Substitutions in an antibody Fv against YjcQ

The target was the uncharacterized protein YjcQ from Bacillus subtilis.

Target sequence: MNKDKLRYAILKEIFEGNTPLSENDIGVTEDQFDDAVNFLKREGYIIGVHYSDDRPHLYKLGPELTEKGENYLKENGTWSKAYKTIKEIKDWIK

Starting heavy chain (HC) and light chain (LC), each numbered sequentially: VH: QVQLVQSGAEVKKPGSSVKVSCKASGGSFDDYYIHWVRQAPGQGLEWIGRILPVKGITNYNQKFKGRATITADKSTSTAYMELSSLRSEDTAVYYCARGDTNAFNLFDYWGQGTLVTVSS VL: QIQLTQSPSSLSASVGDRVTITCSASSSVLYIYWYQQKPGKAPKAWIYYTDNLASGVPSRFSGSGSGTDYTLTISSLQPEDFATYYCQQYSSQTYTFGGGTKVEIK

The two are predicted to dock like this:
Amino acid sequence: MNKDKLRYAILKEIFEGNTPLSENDIGVTEDQFDDAVNFLKREGYIIGVHYSDDRPHLYKLGPELTEKGENYLKENGTWSKAYKTIKEIKDWIK
Amino acid sequence: QVQLVQSGAEVKKPGSSVKVSCKASGGSFDDYYIHWVRQAPGQGLEWIGRILPVKGITNYNQKFKGRATITADKSTSTAYMELSSLRSEDTAVYYCARGDTNAFNLFDYWGQGTLVTVSS
Amino acid sequence: QIQLTQSPSSLSASVGDRVTITCSASSSVLYIYWYQQKPGKAPKAWIYYTDNLASGVPSRFSGSGSGTDYTLTISSLQPEDFATYYCQQYSSQTYTFGGGTKVEIK
Repeated sequence: MNKDKLRYAILKEIFEGNTPLSENDIGVTEDQFDDAVNFLKREGYIIGVHYSDDRPHLYKLGPELTEKGENYLKENGTWSKAYKTIKEIKDWIK
Repeated sequence: QVQLVQSGAEVKKPGSSVKVSCKASGGSFDDYYIHWVRQAPGQGLEWIGRILPVKGITNYNQKFKGRATITADKSTSTAYMELSSLRSEDTAVYYCARGDTNAFNLFDYWGQGTLVTVSS
Repeated sequence: QIQLTQSPSSLSASVGDRVTITCSASSSVLYIYWYQQKPGKAPKAWIYYTDNLASGVPSRFSGSGSGTDYTLTISSLQPEDFATYYCQQYSSQTYTFGGGTKVEIK
């Protein structure tokens, strides 16, 4: 599983307003999803993560990219065309 | 269907303030951003700011920070934009607009516009 | 803050012509949105996410671009396409519009 692609997918889905967002929407494990969201929050890529039951949640309202998160999408812009055409996010992040 | 109905045209003197209203109907109000956009005669569109009524969260174009105040009244499904210290260059049609969910950062619904004329 | 520069500011073209309008950003953006506005009316959503047509928009319209350079194209201009077109971007909780391109029928 490509951690950088998982991070990209989460950022892209938040930016497109596709929240709420969970591991089931992406097709990864809870641990994989939580690792990615915690990294994105800790490193300053996203804001508005809500914690309950010791897990991060990307609810409908709150999650947004910081300028750093937007720059991550721009820096990986070569993924944008491939990502736009996929049917299943999990197949892209393998 | 979502409709946005704005208050009527206003004529103001320089140095005064104006408060334009935008009443939403035909859908949910509290959990959608309401935006304010203006257009001076013969000119382009200029974003002023937005409010998320459920949280009271506002964001402003830096150009208007300190002069524009955006508020909402959830009980009447009405947003307001107040612009203070008016100048002749503030003469414009003022629109409210609403996007449709987080899925689109697009202004899908627009009010009819409110002409504000600032003249001495 | 990202500035959007539209070109040309106005153009005249004949029915049936291919028309291209540009929107240039001062720095890279993720998406450009387009609006159509007719005189005396509020703008209408036209193109979102750079190349997706809003509901009811005729297929003769298309959008393209990436990075800083974006276009709106009308493959065969029709009389009802007489309007001003605005590009828009969203970044860091703020929105900016281009200056507009007025399309006139000769």

All structures and outcomes here were predicted rather than measured, and real binding may differ.

1. The first round tested LC S92->K. The serine had hydrogen-bonded through its backbone to target E70. In the prediction, the substitution made the binder far less sticky toward the target than the starting design, which remained the baseline. The variant could not be placed reliably on the target. Lysine can offer the same backbone bond, so its length or charge was the likelier problem.

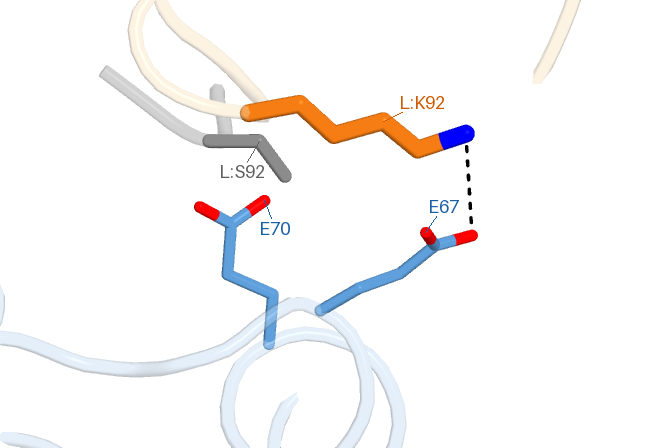
LC S92->K beside target E67 and E70, with the old side chain gray, the new one orange and target residues blue. Here and below, any dashes link polar atoms that lie close in one sampled model; the text counts only contacts that most of the models share.

2. HC T101->E changed a CDR-H3 residue that had no consistent target contact. Relative to the baseline, the variant was predicted to bind about the same, and it was not kept. The glutamate only grazed target K60. Elsewhere, LC D51 switched its salt bridge from target K84 to K81, LC L30 lost its packing against target E70, and LC Y31 lost its hydrogen bond to target K12. These shifts apparently had little net effect.

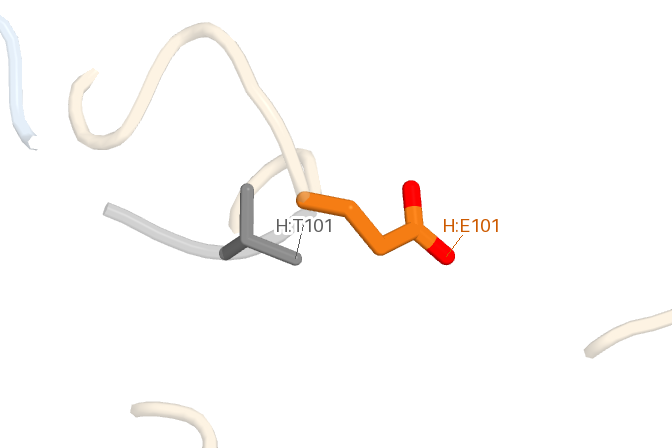
HC T101->E, with no target residue close enough to draw.

3. HC N102->S shortened a side chain that had rested against target G17 and hydrogen-bonded to target T19. Judged against the baseline, the modelled hold was neither firmer nor looser, so asparagine stayed. Serine made no lasting contact, which suggested that those interactions contributed little.

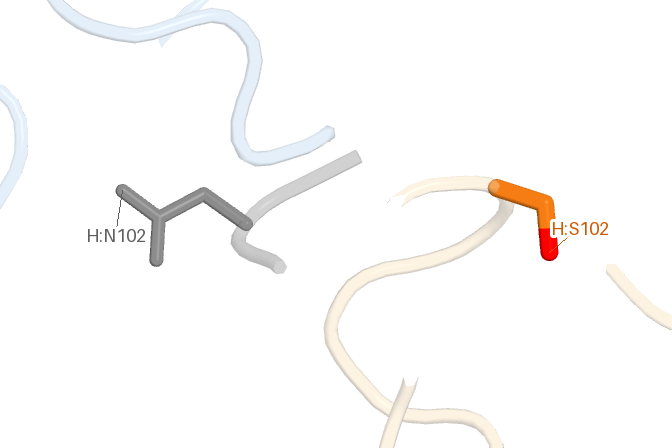
HC N102->S, with the old binder laid onto the new pose and no target residue close enough to draw.

4. HC R50->A removed the CDR-H2 arginine that had formed a salt bridge with target E64. Compared with the baseline, it produced looser predicted binding and was dropped. No dependable bound structure emerged. Alanine cannot pair with a carboxylate, so loss of the salt bridge was a plausible cause.

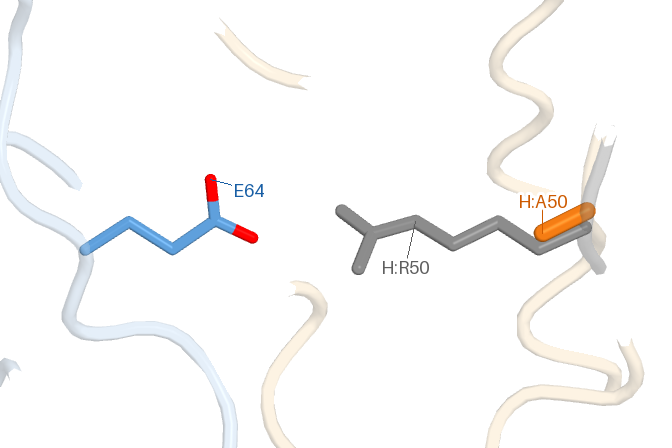
HC R50->A beside target E64.

5. This round combined HC N102->H/HC A103->Y/LC L30->T/LC Q93->N. HC N102 had contacted target G17 and T19, while HC A103 had no regular partner. LC L30 had nestled against target F15, E70, L73 and K74, and LC Q93 had hydrogen-bonded to target E64. Together, the substitutions were predicted to strongly disfavor binding, and the baseline stood. The variant's position on the target was uncertain. A small, polar threonine may have covered target F15 and L73 poorly, but no single substitution could be blamed.

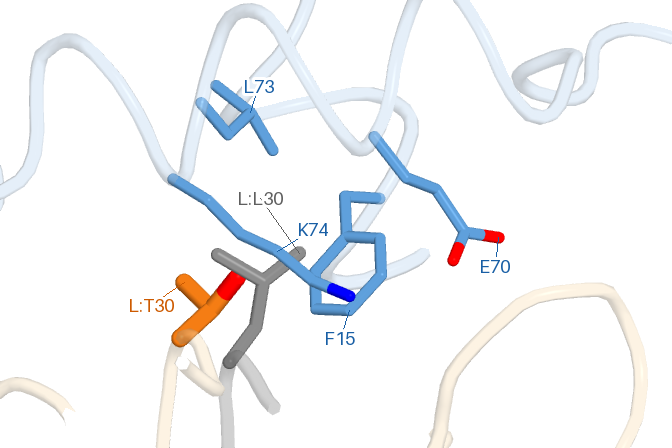
LC L30->T among target F15, E70, L73 and K74.

6. Next came LC V29->D/LC L30->V/LC Y31->Q/LC S91->R. LC V29 had brushed target K74, and LC L30 had covered the patch around target F15 and L73. LC Y31 had lain against target F15 and E16 and hydrogen-bonded to target K12 and E16, while LC S91 had hydrogen-bonded to target E70. The computed call was greatly weakened binding relative to the baseline, and the set was discarded. New contacts could not be assigned with confidence. Shrinking the leucine and removing the aromatic ring may have stripped nonpolar cover from target F15, although the two new charges could also have mattered.

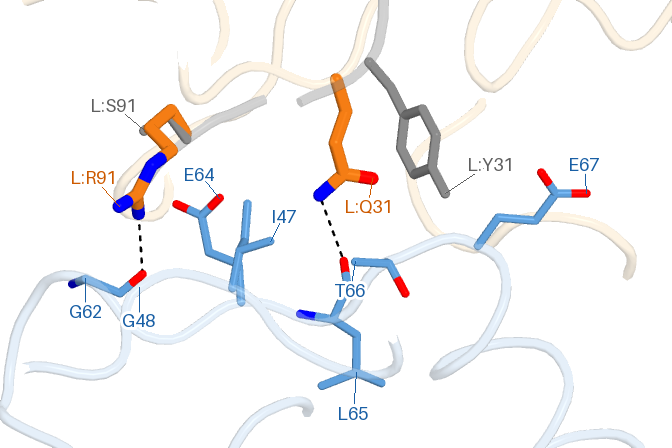
LC Y31->Q/LC S91->R, with the old binder laid onto the new pose and target residues including I47, E64 and E67.

7. LC N52->E altered a CDR-L2 residue that had lightly touched target K84. In the model, it rendered the binder slightly stickier, and the variant became the baseline. The glutamate had no stable target partner, so direct contacts did not explain the small gain. Longer-range attraction to the target's lysines was one possibility.

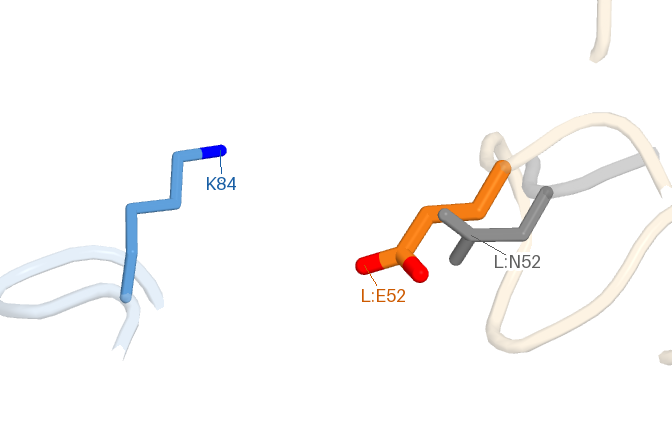
LC N52->E beside target K84.

8. This round introduced HC I34->Y/HC K55->Y/HC F104->R/HC N105->H. HC I34 had made no persistent contact, HC K55 had grazed target L61, HC F104 had leaned on target G17, and HC N105 had hydrogen-bonded to the backbone of target F15. Relative to the baseline, the variant was expected to bind better, and all four substitutions were carried forward. HC R104 lay along target F15, E16 and G17 and formed a salt bridge with target E64. HC Y55 skimmed target Y59, L61 and G62, HC H105 skimmed target F15 and E64, and HC Y34 had no regular partner. LC Q93 gained a hydrogen bond to the backbone of target L65, while HC D31 lost its salt bridge to target K60 and its packing against target L61. Arginine's reach and charge plausibly suited this acidic surface, but it was not tested alone.

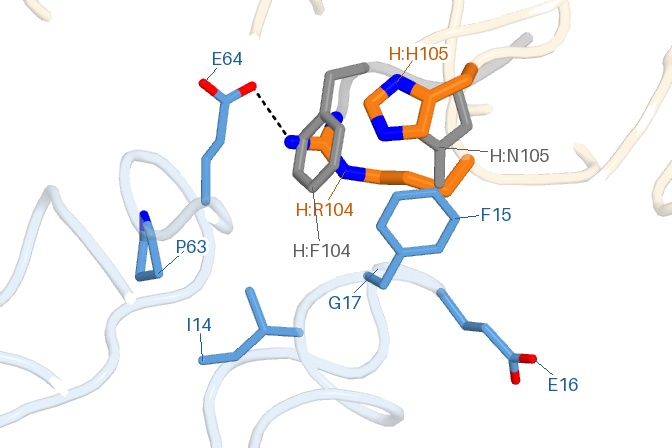
HC F104->R/HC N105->H near target F15, E16, G17 and E64, with the old binder laid onto the new pose.

9. HC R50->N put a short, neutral amide in place of the arginine paired with target E64. Judged against the baseline, the predicted hold was looser, and arginine was retained. Asparagine did not engage the target. HC D31 regained its contacts with target K60 and L61, but HC L52 lost its packing against target L61 and LC Q93 lost its bond to target L65. Together with the alanine result, this suggested that the position needed a long, positive side chain.

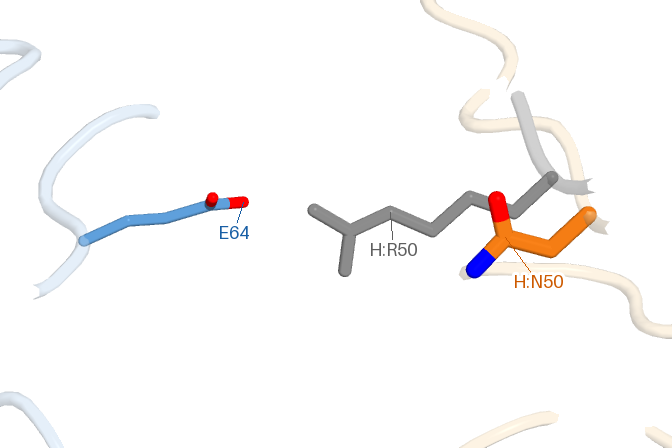
HC R50->N beside target E64.

10. The next set was HC L52->T/HC V54->E/HC H105->N/LC Q93->F. HC L52 had packed against target L61, which HC V54 had only brushed. HC H105 had skimmed target F15 and E64, and LC Q93 had bonded to the backbone of target L65. Compared with the baseline, the set produced roughly equivalent computed binding and was not adopted. HC T52 still met target L61, HC E54 and HC N105 made only light contact, and LC F93 rested on target I47 and E64. HC D31 settled against target K60, while HC Y55 gained a hydrogen bond to the backbone of target L61 and packing against target G62. Gains and losses may have cancelled out.

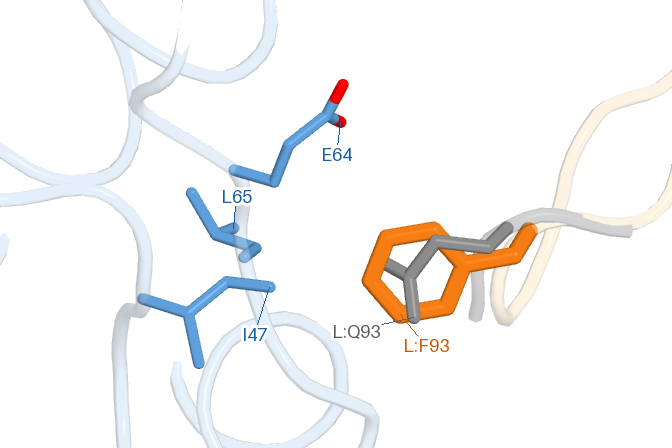
LC Q93->F among target I47, E64 and L65.

11. LC S28->Q lengthened a CDR-L1 residue whose backbone had hydrogen-bonded to target K74. Its predicted influence on binding was about neutral, leaving the baseline unchanged. Glutamine kept the bond and added packing against the same lysine. The position was probably tolerant because that bond did not rely on the side chain.

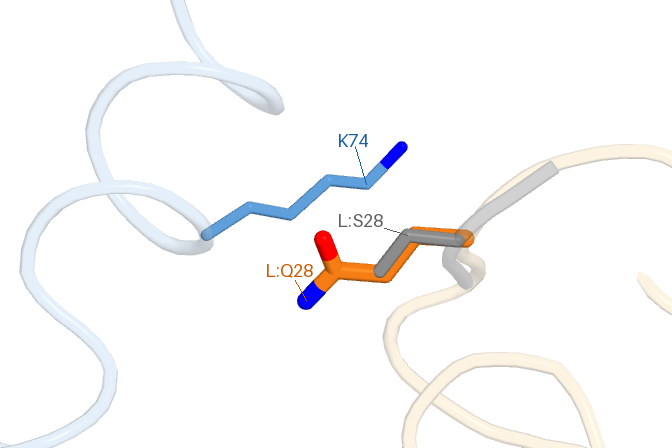
LC S28->Q beside target K74.

12. This round tested HC D31->F/HC Y33->N/LC L30->K/LC Y31->D. HC D31 had lightly touched target K60 and L61, and HC Y33 had grazed target E64. LC L30 had covered target F15, E70, L73 and K74, while LC Y31 had met target F15 and hydrogen-bonded to target K12 and E16. The modelled call was much weaker binding than the baseline, and the set was rejected. The model gave no trustworthy placement. Charges beside the nonpolar target F15, including an aspartate near the acidic target E16, were a likely liability, though the HC substitutions could not be ruled out.

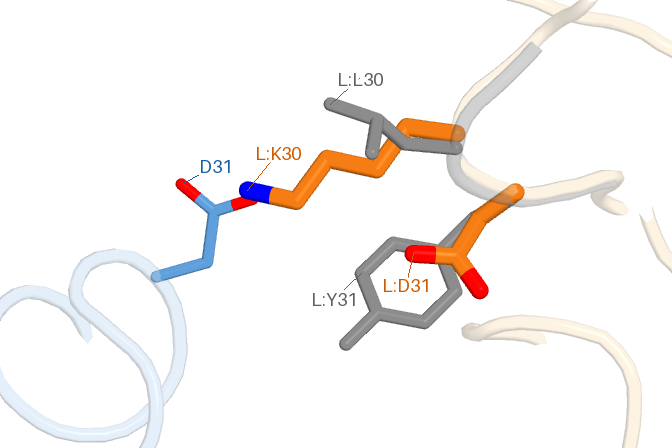
LC L30->K/LC Y31->D and the target's own D31, with the old binder laid onto the new pose.

13. HC L52->I exchanged the CDR-H2 leucine resting on target L61 for its isomer. In the prediction, this made the binder far stickier, and the variant became the baseline. Isoleucine kept the contact with target L61. Nearby, HC Y33 now pressed against target E64, and HC Y55 hydrogen-bonded to the backbone of target L61 and packed against target G62. Branching closer to the backbone may have helped seat these tyrosines. The set containing the similarly branched threonine had gained the same HC Y55 contacts without a net benefit, so a fully nonpolar side chain may also have mattered.

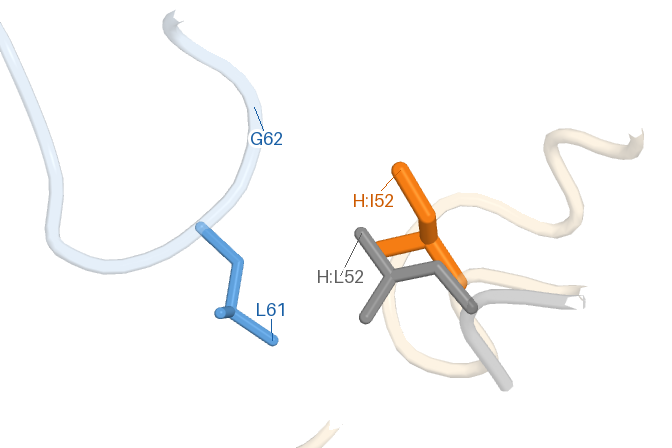
HC L52->I beside target L61 and G62.

14. This round combined HC Y55->V/LC L30->W/LC Y90->K/LC S91->N. HC Y55 had covered target H50, L61 and G62, LC L30 and LC Y90 had both met target F15, and LC S91 had hydrogen-bonded to target E70. Relative to the baseline, the variant was predicted to bind far worse, and it was set aside. The binder shifted on the target, with HC V55 reaching only target G62 and LC N91 just brushing target E70. LC W30 met target F15, E70 and K74 but not L73, and bonded to target E70, while LC K90 formed a salt bridge with target E64. HC I57 and HC N102 gained contacts, but HC I52 lost target L61 and HC R104 lost target G17 and T19. The new interactions apparently could not replace the old fit, though the cause was not isolated.

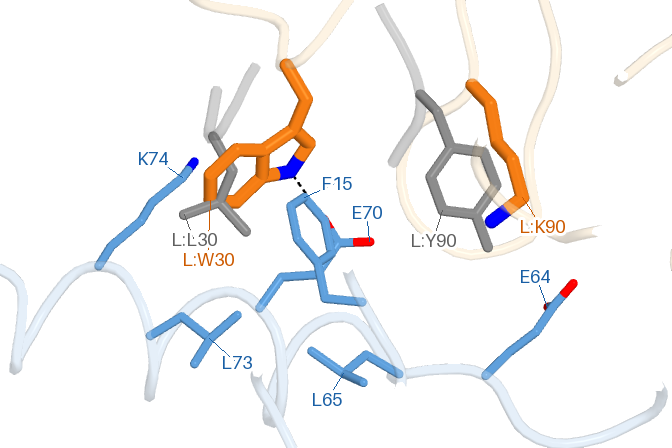
LC L30->W/LC Y90->K among target F15, E64, L65, E70, L73 and K74.

The best design overall came from round 13 and was predicted to bind far better than the start. It carried HC I34->Y/HC L52->I/HC K55->Y/HC F104->R/HC N105->H/LC N52->E.

Final sequences: VH: QVQLVQSGAEVKKPGSSVKVSCKASGGSFDDYYYHWVRQAPGQGLEWIGRIIPVYGITNYNQKFKGRATITADKSTSTAYMELSSLRSEDTAVYYCARGDTNARHLFDYWGQGTLVTVSS VL: QIQLTQSPSSLSASVGDRVTITCSASSSVLYIYWYQQKPGKAPKAWIYYTDELASGVPSRFSGSGSGTDYTLTISSLQPEDFATYYCQQYSSQTYTFGGGTKVEIK

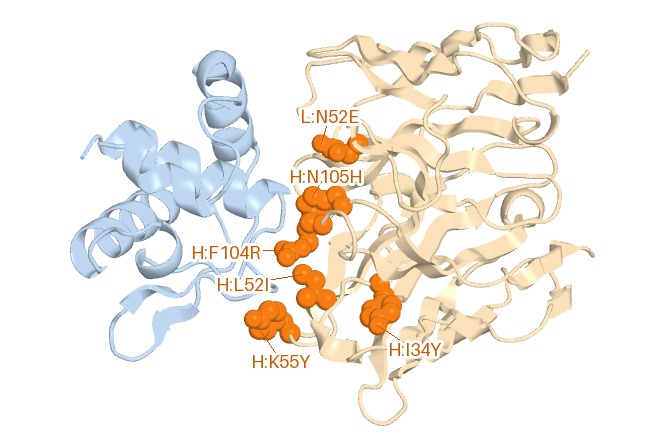
The whole final complex, with the target pale blue, the binder pale orange and side chains that differ from the start as orange spheres.

The predictions favored close packing around target L61, supplied by a branched, nonpolar isoleucine at HC 52, valine at HC 54 and tyrosines at HC 33 and HC 55. They favored arginine at HC 50 to pair with target E64. A second arginine at HC 104, introduced only as part of a set, ended up hydrogen-bonding to target T19 and the backbones of target G17 and K60.

On the LC, the predictions favored leucine at position 30 and tyrosines at 31 and 90 around target F15, with small serines at 91 and 92 beside target E70. HC 101, HC 102 and LC 28 tolerated the single substitutions tried. The changes to avoid were short, neutral residues at HC 50, lysine at LC 92, and combinations that disturbed the cover over target F15. Every set that replaced LC L30 was predicted to bind far worse, although that position was never changed alone.